# Fitting a nanobody to a YugN-like protein

An aspartate sits in a loop of a YugN-like family protein from Cohnella, offering a negative charge and two oxygens that can accept hydrogen bonds. Our starting nanobody is modelled against this loop, the neighbouring strands and parts of the nearby helices. All structures and outcomes here are computed predictions, plausible but untested by experiment.

Target sequence: MLIENTGLNGTQVDLATLDESAEKVGFIRWQWEYTRATYDLKLTDAGTNSDYFLRFSTRAVEGRLENPDAILAIEAVYIGRATFPHGMEYESPVPQPILNTATLRLNELRQLLA

Starting nanobody: QVQLVEYGGGSVQAGGYLRLSCVASGSIFIAIRQGWYRQAPGKERELVASIFRRGRTKYADSVKGRFTISRDNAKNTVYLQMNSLKPEDTAVYYCAAKAVSPGGEKYWGQGTQVTVSS

Predicted structure:
């Protein structure tokens, strides 16, 4: 599901600062293009015995992702049930404890980028 | 609110030097990039020098080897050392900062005049 009103959407930030802040919160960057990356935080729910990804997408607005000075824009924040190997599906409902944790982690990230 | 104020402008003869400073005040923000721009009468504003959060610098070709950008984070101040000044360096010099923010907000100073006479 798409998560709106996070205060993160449209944020522009250099790659080095975003990596540092996202790592402190527990995100891992995935990069398969020189101008796009996602940051993933895996959340495990005992109730459903399943993993969920809290993910935010980014796009380089200046430079390329080999350069720590590159400037990224956060485009979207979303959450879904993890699928092998690192996909998501949106048909399963996201458990409320997972949504609550995701909100706290997003707020932590927003504060670090403030 | 972030406020940028330039200091150190003035008049100097060709071959001389000036040092500009840009002091940031107001709300705390993370600067991705800080820099100096200039605008001569009848011309478009152009980048002169920039410094990134990690210290990498970039210069316009017209000023390489003559101008040096530097930063003192403890004083929230960015400097532009201008050596071997030429009449074509005459312009209003503006400091700017790009912040970590939604939309990539850019802050500008009001500018300081630099005049280089032959």
């Amino acid at each position: 599901m798409l998560i709106e009103n996070t205060g993160l959407n449209g944020t522009q930030v250099d790659l080095a600062t975003l990596d540092e802040s996202a790592e402190k919160v527990g995100f891992i960057r995935w990069q398969w293009e020189y101008t796009r990356a996602t940051y993933d935080l895996k959340l495990t729910d005992a109730g459903t015995n399943s993993d969920y990804f809290l993910r935010f997408s980014t796009r380089a607005v200046e430079g390329r992702l080999e350069n720590p000075d590159a400037i990224l824009a956060i485009e979207a924040v979303y959450i879904g049930r993890a699928t092998f190997p690192h996909g998501m599906e949106y048909e399963s409902p996201v458990p409320q404890p997972i949504l609550n944790t995701a909100t706290l982690r997003l707020n932590e990230l927003r504060q670090l980028l403030a | 609110q972030v406020q940028l104020v330039e200091y150190g402008g003035g008049s100097v003869q060709a071959g001389g030097y000036l040092r500009l400073s840009c002091v940031a005040s107001g709300s705390i923000f993370i600067a991705i990039r800080q820099g100096w721009y200039r605008q001569a009468p009848g011309k478009e504003r152009e980048l002169v020098a920039s410094i990134f959060r990690r210290g990498r610098t970039k210069y316009a070709d017209s000023v390489k080897g003559r101008f040096t950008i530097s930063r003192d984070n403890a004083k929230n101040t960015v400097y532009l050392q201008m050596n071997s000044l030429k009449p074509e360096d005459t312009a209003v010099y503006y400091c700017a900062a790009k912040a970590v923010s939604p939309g990539g907000e850019k802050y500008w100073g009001q500018g300081t005049q630099v005049t280089v006479s032959s």

Residues are numbered sequentially along each chain, without an antibody numbering scheme, which makes that aspartate the target's D69. The nanobody meets the site with its three binding loops, CDR1, CDR2 and CDR3. Each round makes one replacement in the running best, initially the starting nanobody, and compares the two.

## Round 1: F52D

F52D, in CDR2, underperforms badly in silico. The phenylalanine rests against target D69, whereas the aspartate variant has no reliable predicted pose. Losing a broad packing surface and bringing two negative charges together may both contribute.

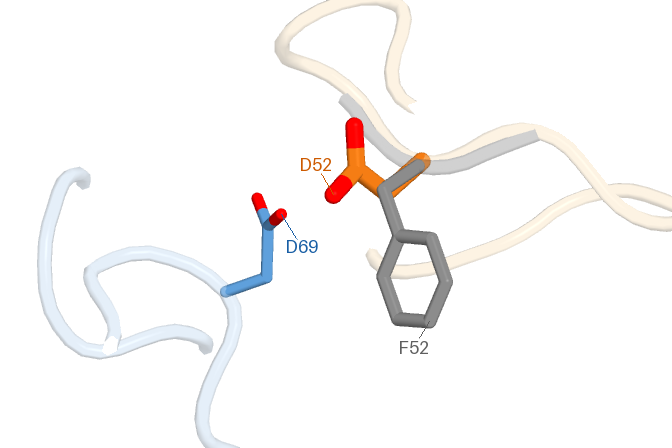
F52D laid onto the earlier design's pose, with the old side chain in gray, the new one in orange and target D69 in blue. These views use one predicted model apiece and draw its polar contacts as dashes; the description keeps to bonds found in a majority of the models.

## Round 2: R56D

Also in CDR2, R56D underperforms by a wide margin. The arginine forms a salt bridge with target D69, and after the replacement the nanobody cannot be placed with confidence. Reversing the charge probably turns attraction into repulsion.

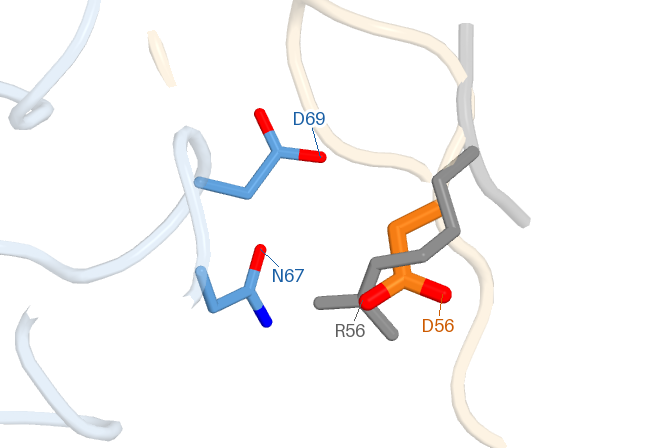
R56D beside target N67 and D69.

## Round 3: F52S

With F52S, the design greatly underperforms in silico. The ring that lies against target D69 is gone, and no dependable pose emerges. Serine is neutral, so charge cannot explain both results at this position; lost nonpolar bulk could.

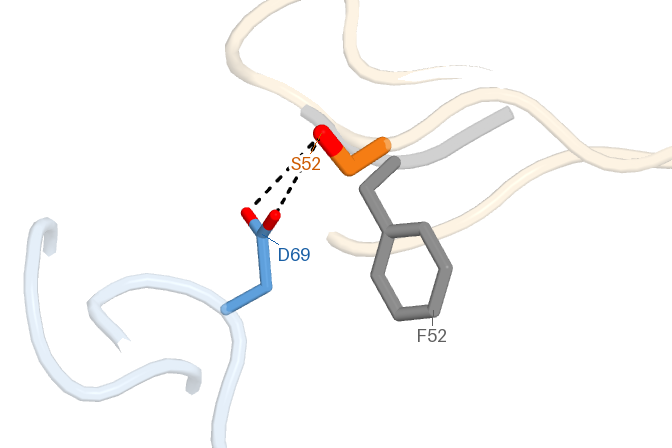
F52S beside target D69.

## Round 4: R54P

The CDR2 replacement R54P heavily underperforms the running best. Arginine leans on target A16 and P68, while proline leaves the complex uncertain. Proline has little reach and restricts the backbone, so it may distort the loop as well as shed contacts.

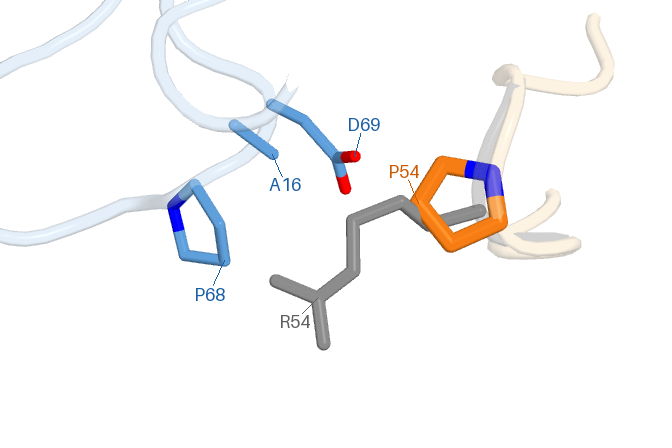
R54P laid onto the earlier pose, with target A16, P68 and D69.

## Round 5: K98R

In CDR3, K98R underperforms in silico. Like lysine, arginine hydrogen-bonds to target Q12 and sits against I71, and it adds a salt bridge to E62. These contacts do not explain the decline, a reminder that an extra bridge need not improve a design.

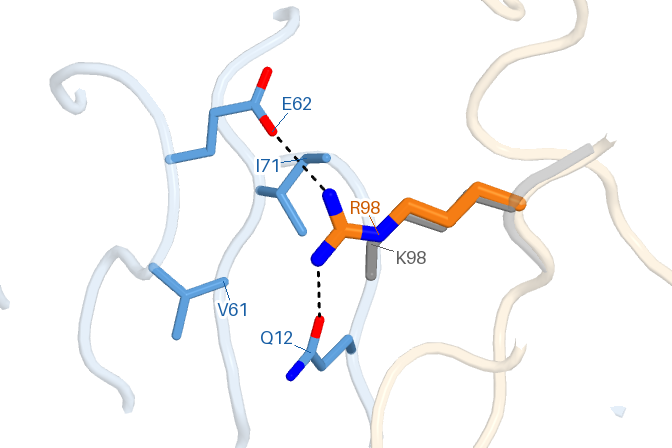
K98R among target Q12, V61, E62 and I71.

## Round 6: I32H

I32H, in CDR1, underperforms severely. Isoleucine nestles against the target's strand residues V13, D14 and I71, but histidine yields no convincing pose. Its flat, polar ring may be a poor match for this partly greasy patch.

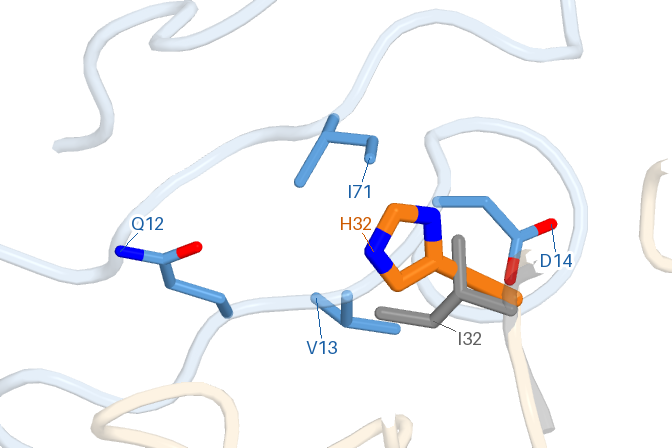
I32H laid onto the earlier pose, with target Q12, V13, D14 and I71.

## Round 7: I32S

I32S underperforms the running best in silico. Serine touches target D14 and hydrogen-bonds to its side chain and backbone, but gives up V13 and I71. The binder's I30 also loses target L113. The new polar bonds apparently fail to repay the lost hydrophobic packing.

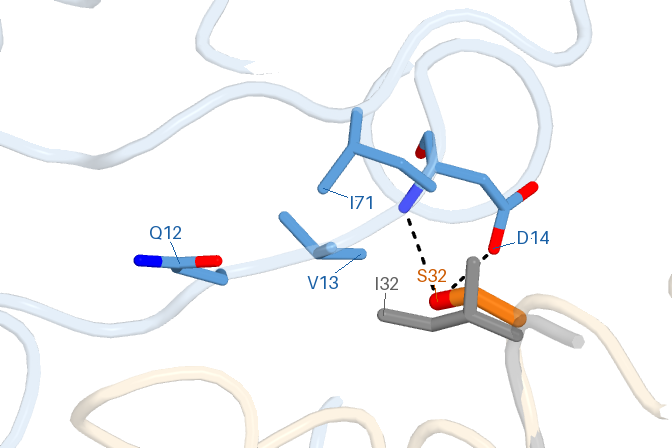
I32S with target Q12, V13, D14 and I71.

## Round 8: V100F

The design carrying V100F in CDR3 underperforms by a long way. Valine contacts both V13 on a target strand and L113 on a target helix. With phenylalanine the pose becomes unreliable, perhaps because the ring needs more room than this spot allows.

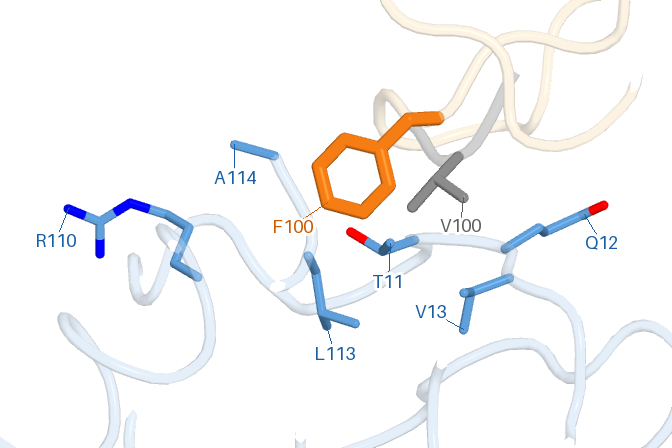
V100F with nearby target residues, including V13, R110 and L113.

## Round 9: V100A

V100A also underperforms sharply in silico, leaving no trustworthy pose. Alanine's lone methyl group is probably too short to span target V13 and L113. Together with the phenylalanine result, this suggests a narrow size preference.

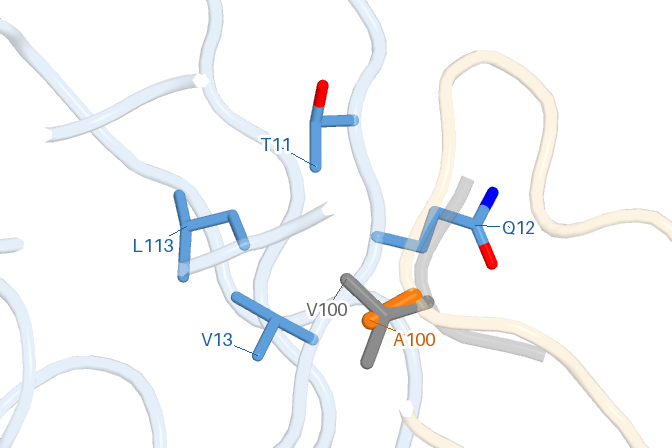
V100A with target T11, Q12, V13 and L113.

## Round 10: V100Q

V100Q underperforms, though less drastically. Glutamine trades valine's packing for contact with target T11, a backbone-to-backbone hydrogen bond with Q12 and a hydrogen bond to the L113 backbone.

Other contacts shift too. The binder's R53 leaves target T17 for the backbones of L113 and A114, and binder I32 gains target Q12. Binder I30 and R54 lose target L113 and P68, respectively. Valine's compact hydrophobic fit seems preferable to this rearrangement.

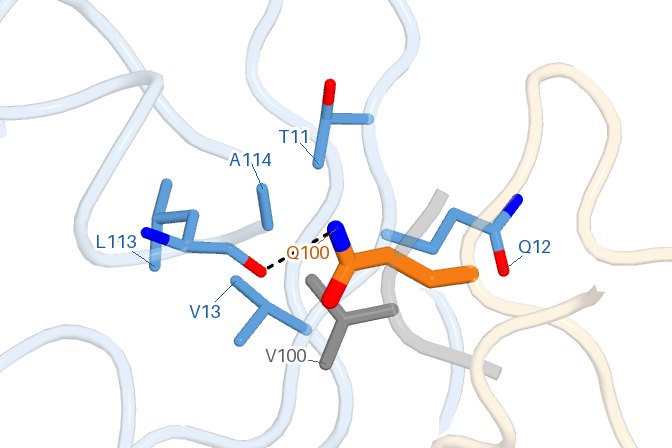
V100Q with target T11, Q12, V13, L113 and A114.

## Round 11: R33Q

In silico, the CDR1 replacement R33Q underperforms. Arginine's salt bridge to target E62 disappears, and glutamine only grazes E62 and I71. The binder's K58 pairs with E62 instead, while its K98 loses target I71 and its I30 loses L113. The substitute bridge appears insufficient.

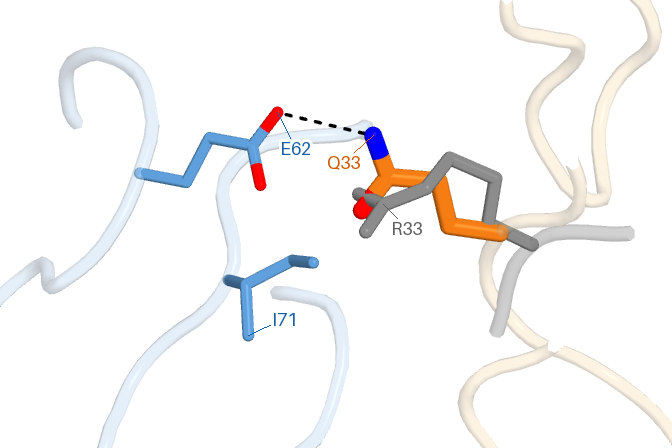
R33Q near target E62 and I71.

## Round 12: F52L

F52L performs about level with the running best and is not carried forward. Leucine keeps the packing against target D69; meanwhile binder R54 gains a salt bridge to D69, and binder I32 loses target D14. Position 52 seems to need nonpolar bulk, though not necessarily a ring.

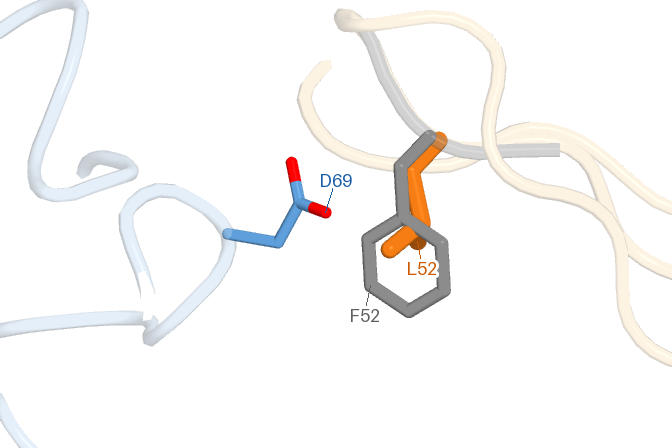
F52L beside target D69.

## Round 13: R33G

R33G underperforms dramatically in silico. Glycine has no side chain to pair with target E62, and the nanobody's placement becomes uncertain. Glutamine also lacks the charge but costs less, so lost bulk or a looser backbone may add to the damage.

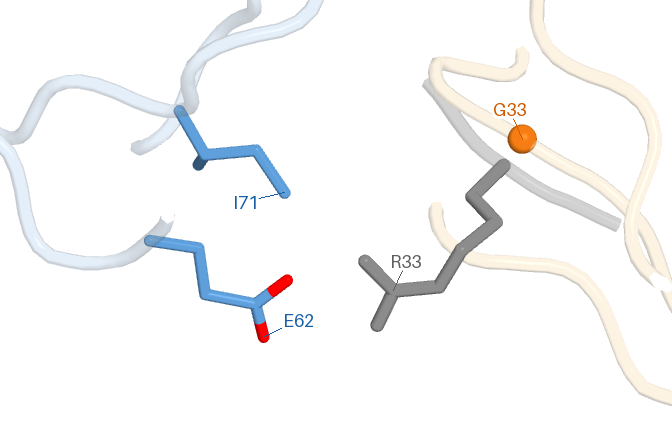
R33G near target E62 and I71.

## Round 14: I32V

With I32V, the nanobody greatly underperforms. Trimming one carbon from the side chain that meets target V13, D14 and I71 leaves no credible pose. Isoleucine's exact shape may matter, but the contacts do not explain why valine fares worse than the smaller serine.

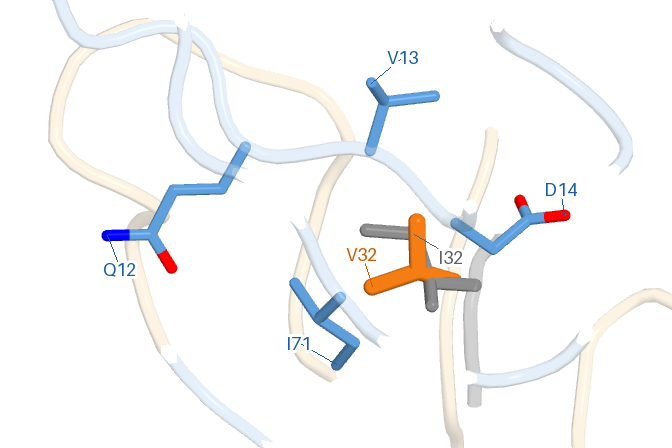
I32V with target Q12, V13, D14 and I71.

## Round 15: P102I

P102I, in CDR3, outperforms in silico and becomes the running best. Proline only brushes target G7, N9, G10 and T11, whereas isoleucine settles against G10. Glycine leaves its backbone accessible, and a larger nonpolar side chain plausibly covers that surface better.

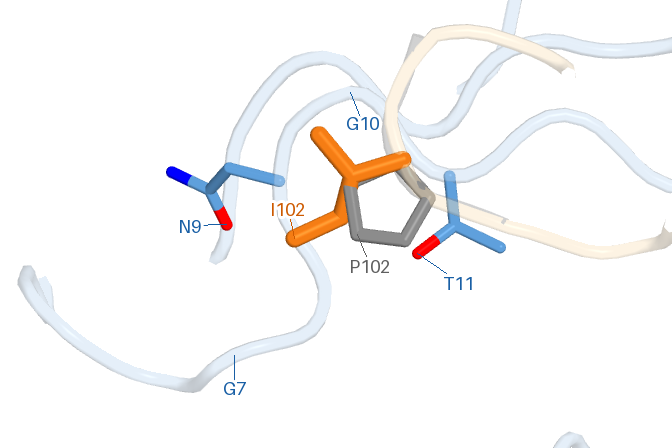
P102I with target G7, N9, G10 and T11.

## Round 16: I30V

Added on top of P102I, the CDR1 replacement I30V underperforms. Isoleucine reaches target L113, while valine makes only glancing contact with the terminal A114. The extra carbon likely supplies the reach for that hydrophobic contact.

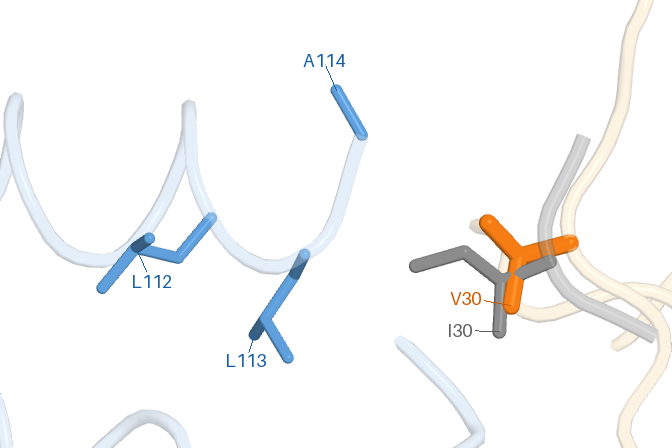
I30V near target L112, L113 and A114.

## Round 17: G104N

G104N, in CDR3, underperforms steeply in silico. Both residues merely skim target Q12, so the contacts offer no explanation. Glycine may permit a loop shape that helps the binder's nearby S101 and G103 hydrogen-bond to the target's backbone.

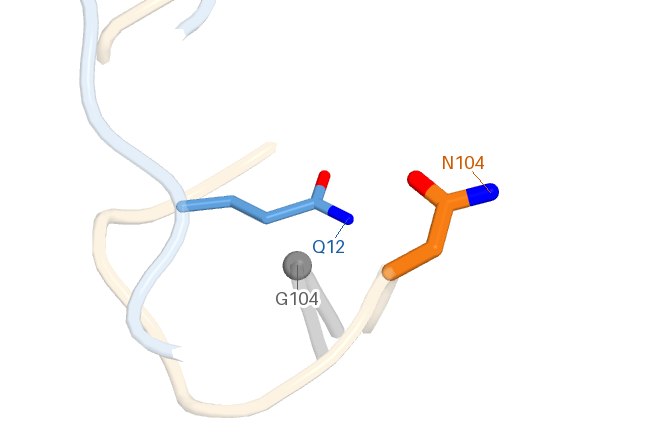
G104N beside target Q12.

## Round 18: R56T

R56T outperforms the running best in silico and is kept alongside P102I. Arginine's packing and salt bridge with target D69 give way to a hydrogen bond from threonine. A short, neutral donor may engage the carboxylate with less flexibility to restrain, and without the repulsion expected from aspartate.

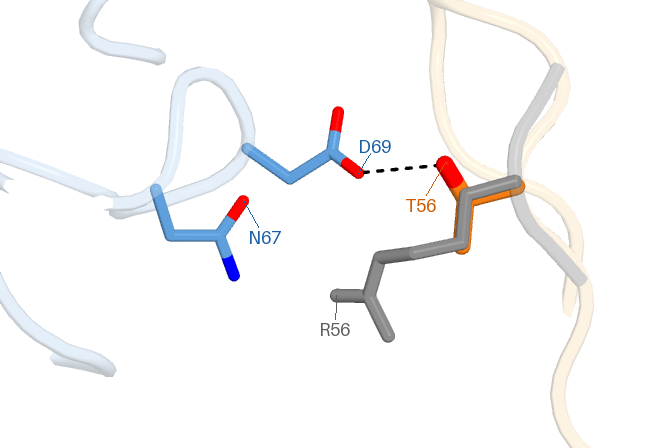
R56T beside target N67 and D69.

## Round 19: F29Q

F29Q, in CDR1, underperforms the new running best and is dropped. Neither side chain touches the target consistently, so direct contacts cannot account for this. Phenylalanine might help support the loop's shape.

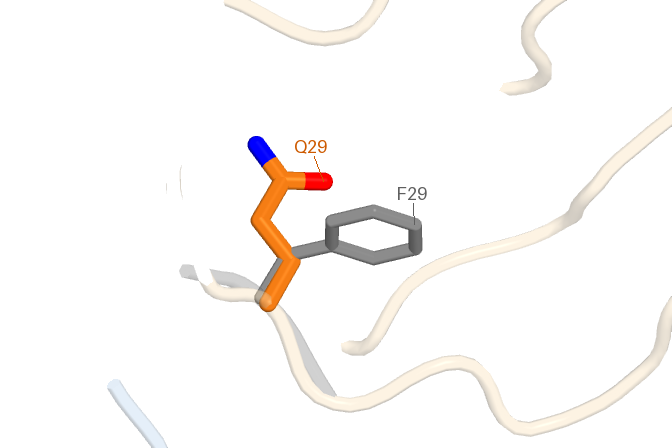
F29Q, with no target residue close enough to draw.

## What this target wants from a binder

The best design overall carries P102I and R56T. It far outperforms the starting nanobody in silico, although confidence in its predicted interface is only moderate.

Final nanobody: QVQLVEYGGGSVQAGGYLRLSCVASGSIFIAIRQGWYRQAPGKERELVASIFRRGTTKYADSVKGRFTISRDNAKNTVYLQMNSLKPEDTAVYYCAAKAVSIGGEKYWGQGTQVTVSS

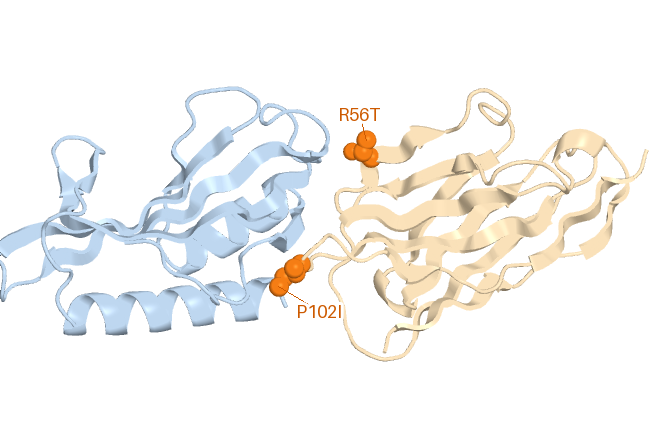
The final complex, with the target in pale blue, the binder in pale orange and the P102I and R56T side chains as orange spheres.

The predictions favor closely fitted aliphatic side chains over the target's strands and terminal helix. Binder I30 meets target L113, I32 covers target V13 and I71, V100 spans target V13 and L113, and I102 lies on target G10. Alongside them, binder S101 and G103 make backbone hydrogen bonds with target Q12 and G10.

Opposite the target's acids, they favor positive charges or hydrogen-bond donors, supported by packing. Binder R33 pairs with target E62. Target D69 receives a hydrogen bond from binder T56, a salt bridge from R54 and packing from position 52, where phenylalanine and leucine do about equally well. Binder R54 also rests on target A16 and P68, R53 hydrogen-bonds to target T17, and K98 engages target Q12 and I71.

The predictions argue against acidic residues facing target D69 and, in the binder, against a small side chain at 52, proline at 54, arginine at 98, losing the charge at 33, or resizing 30, 32 and 100. They also favor keeping the binder's F29 and G104, even though these make little or no contact with the target.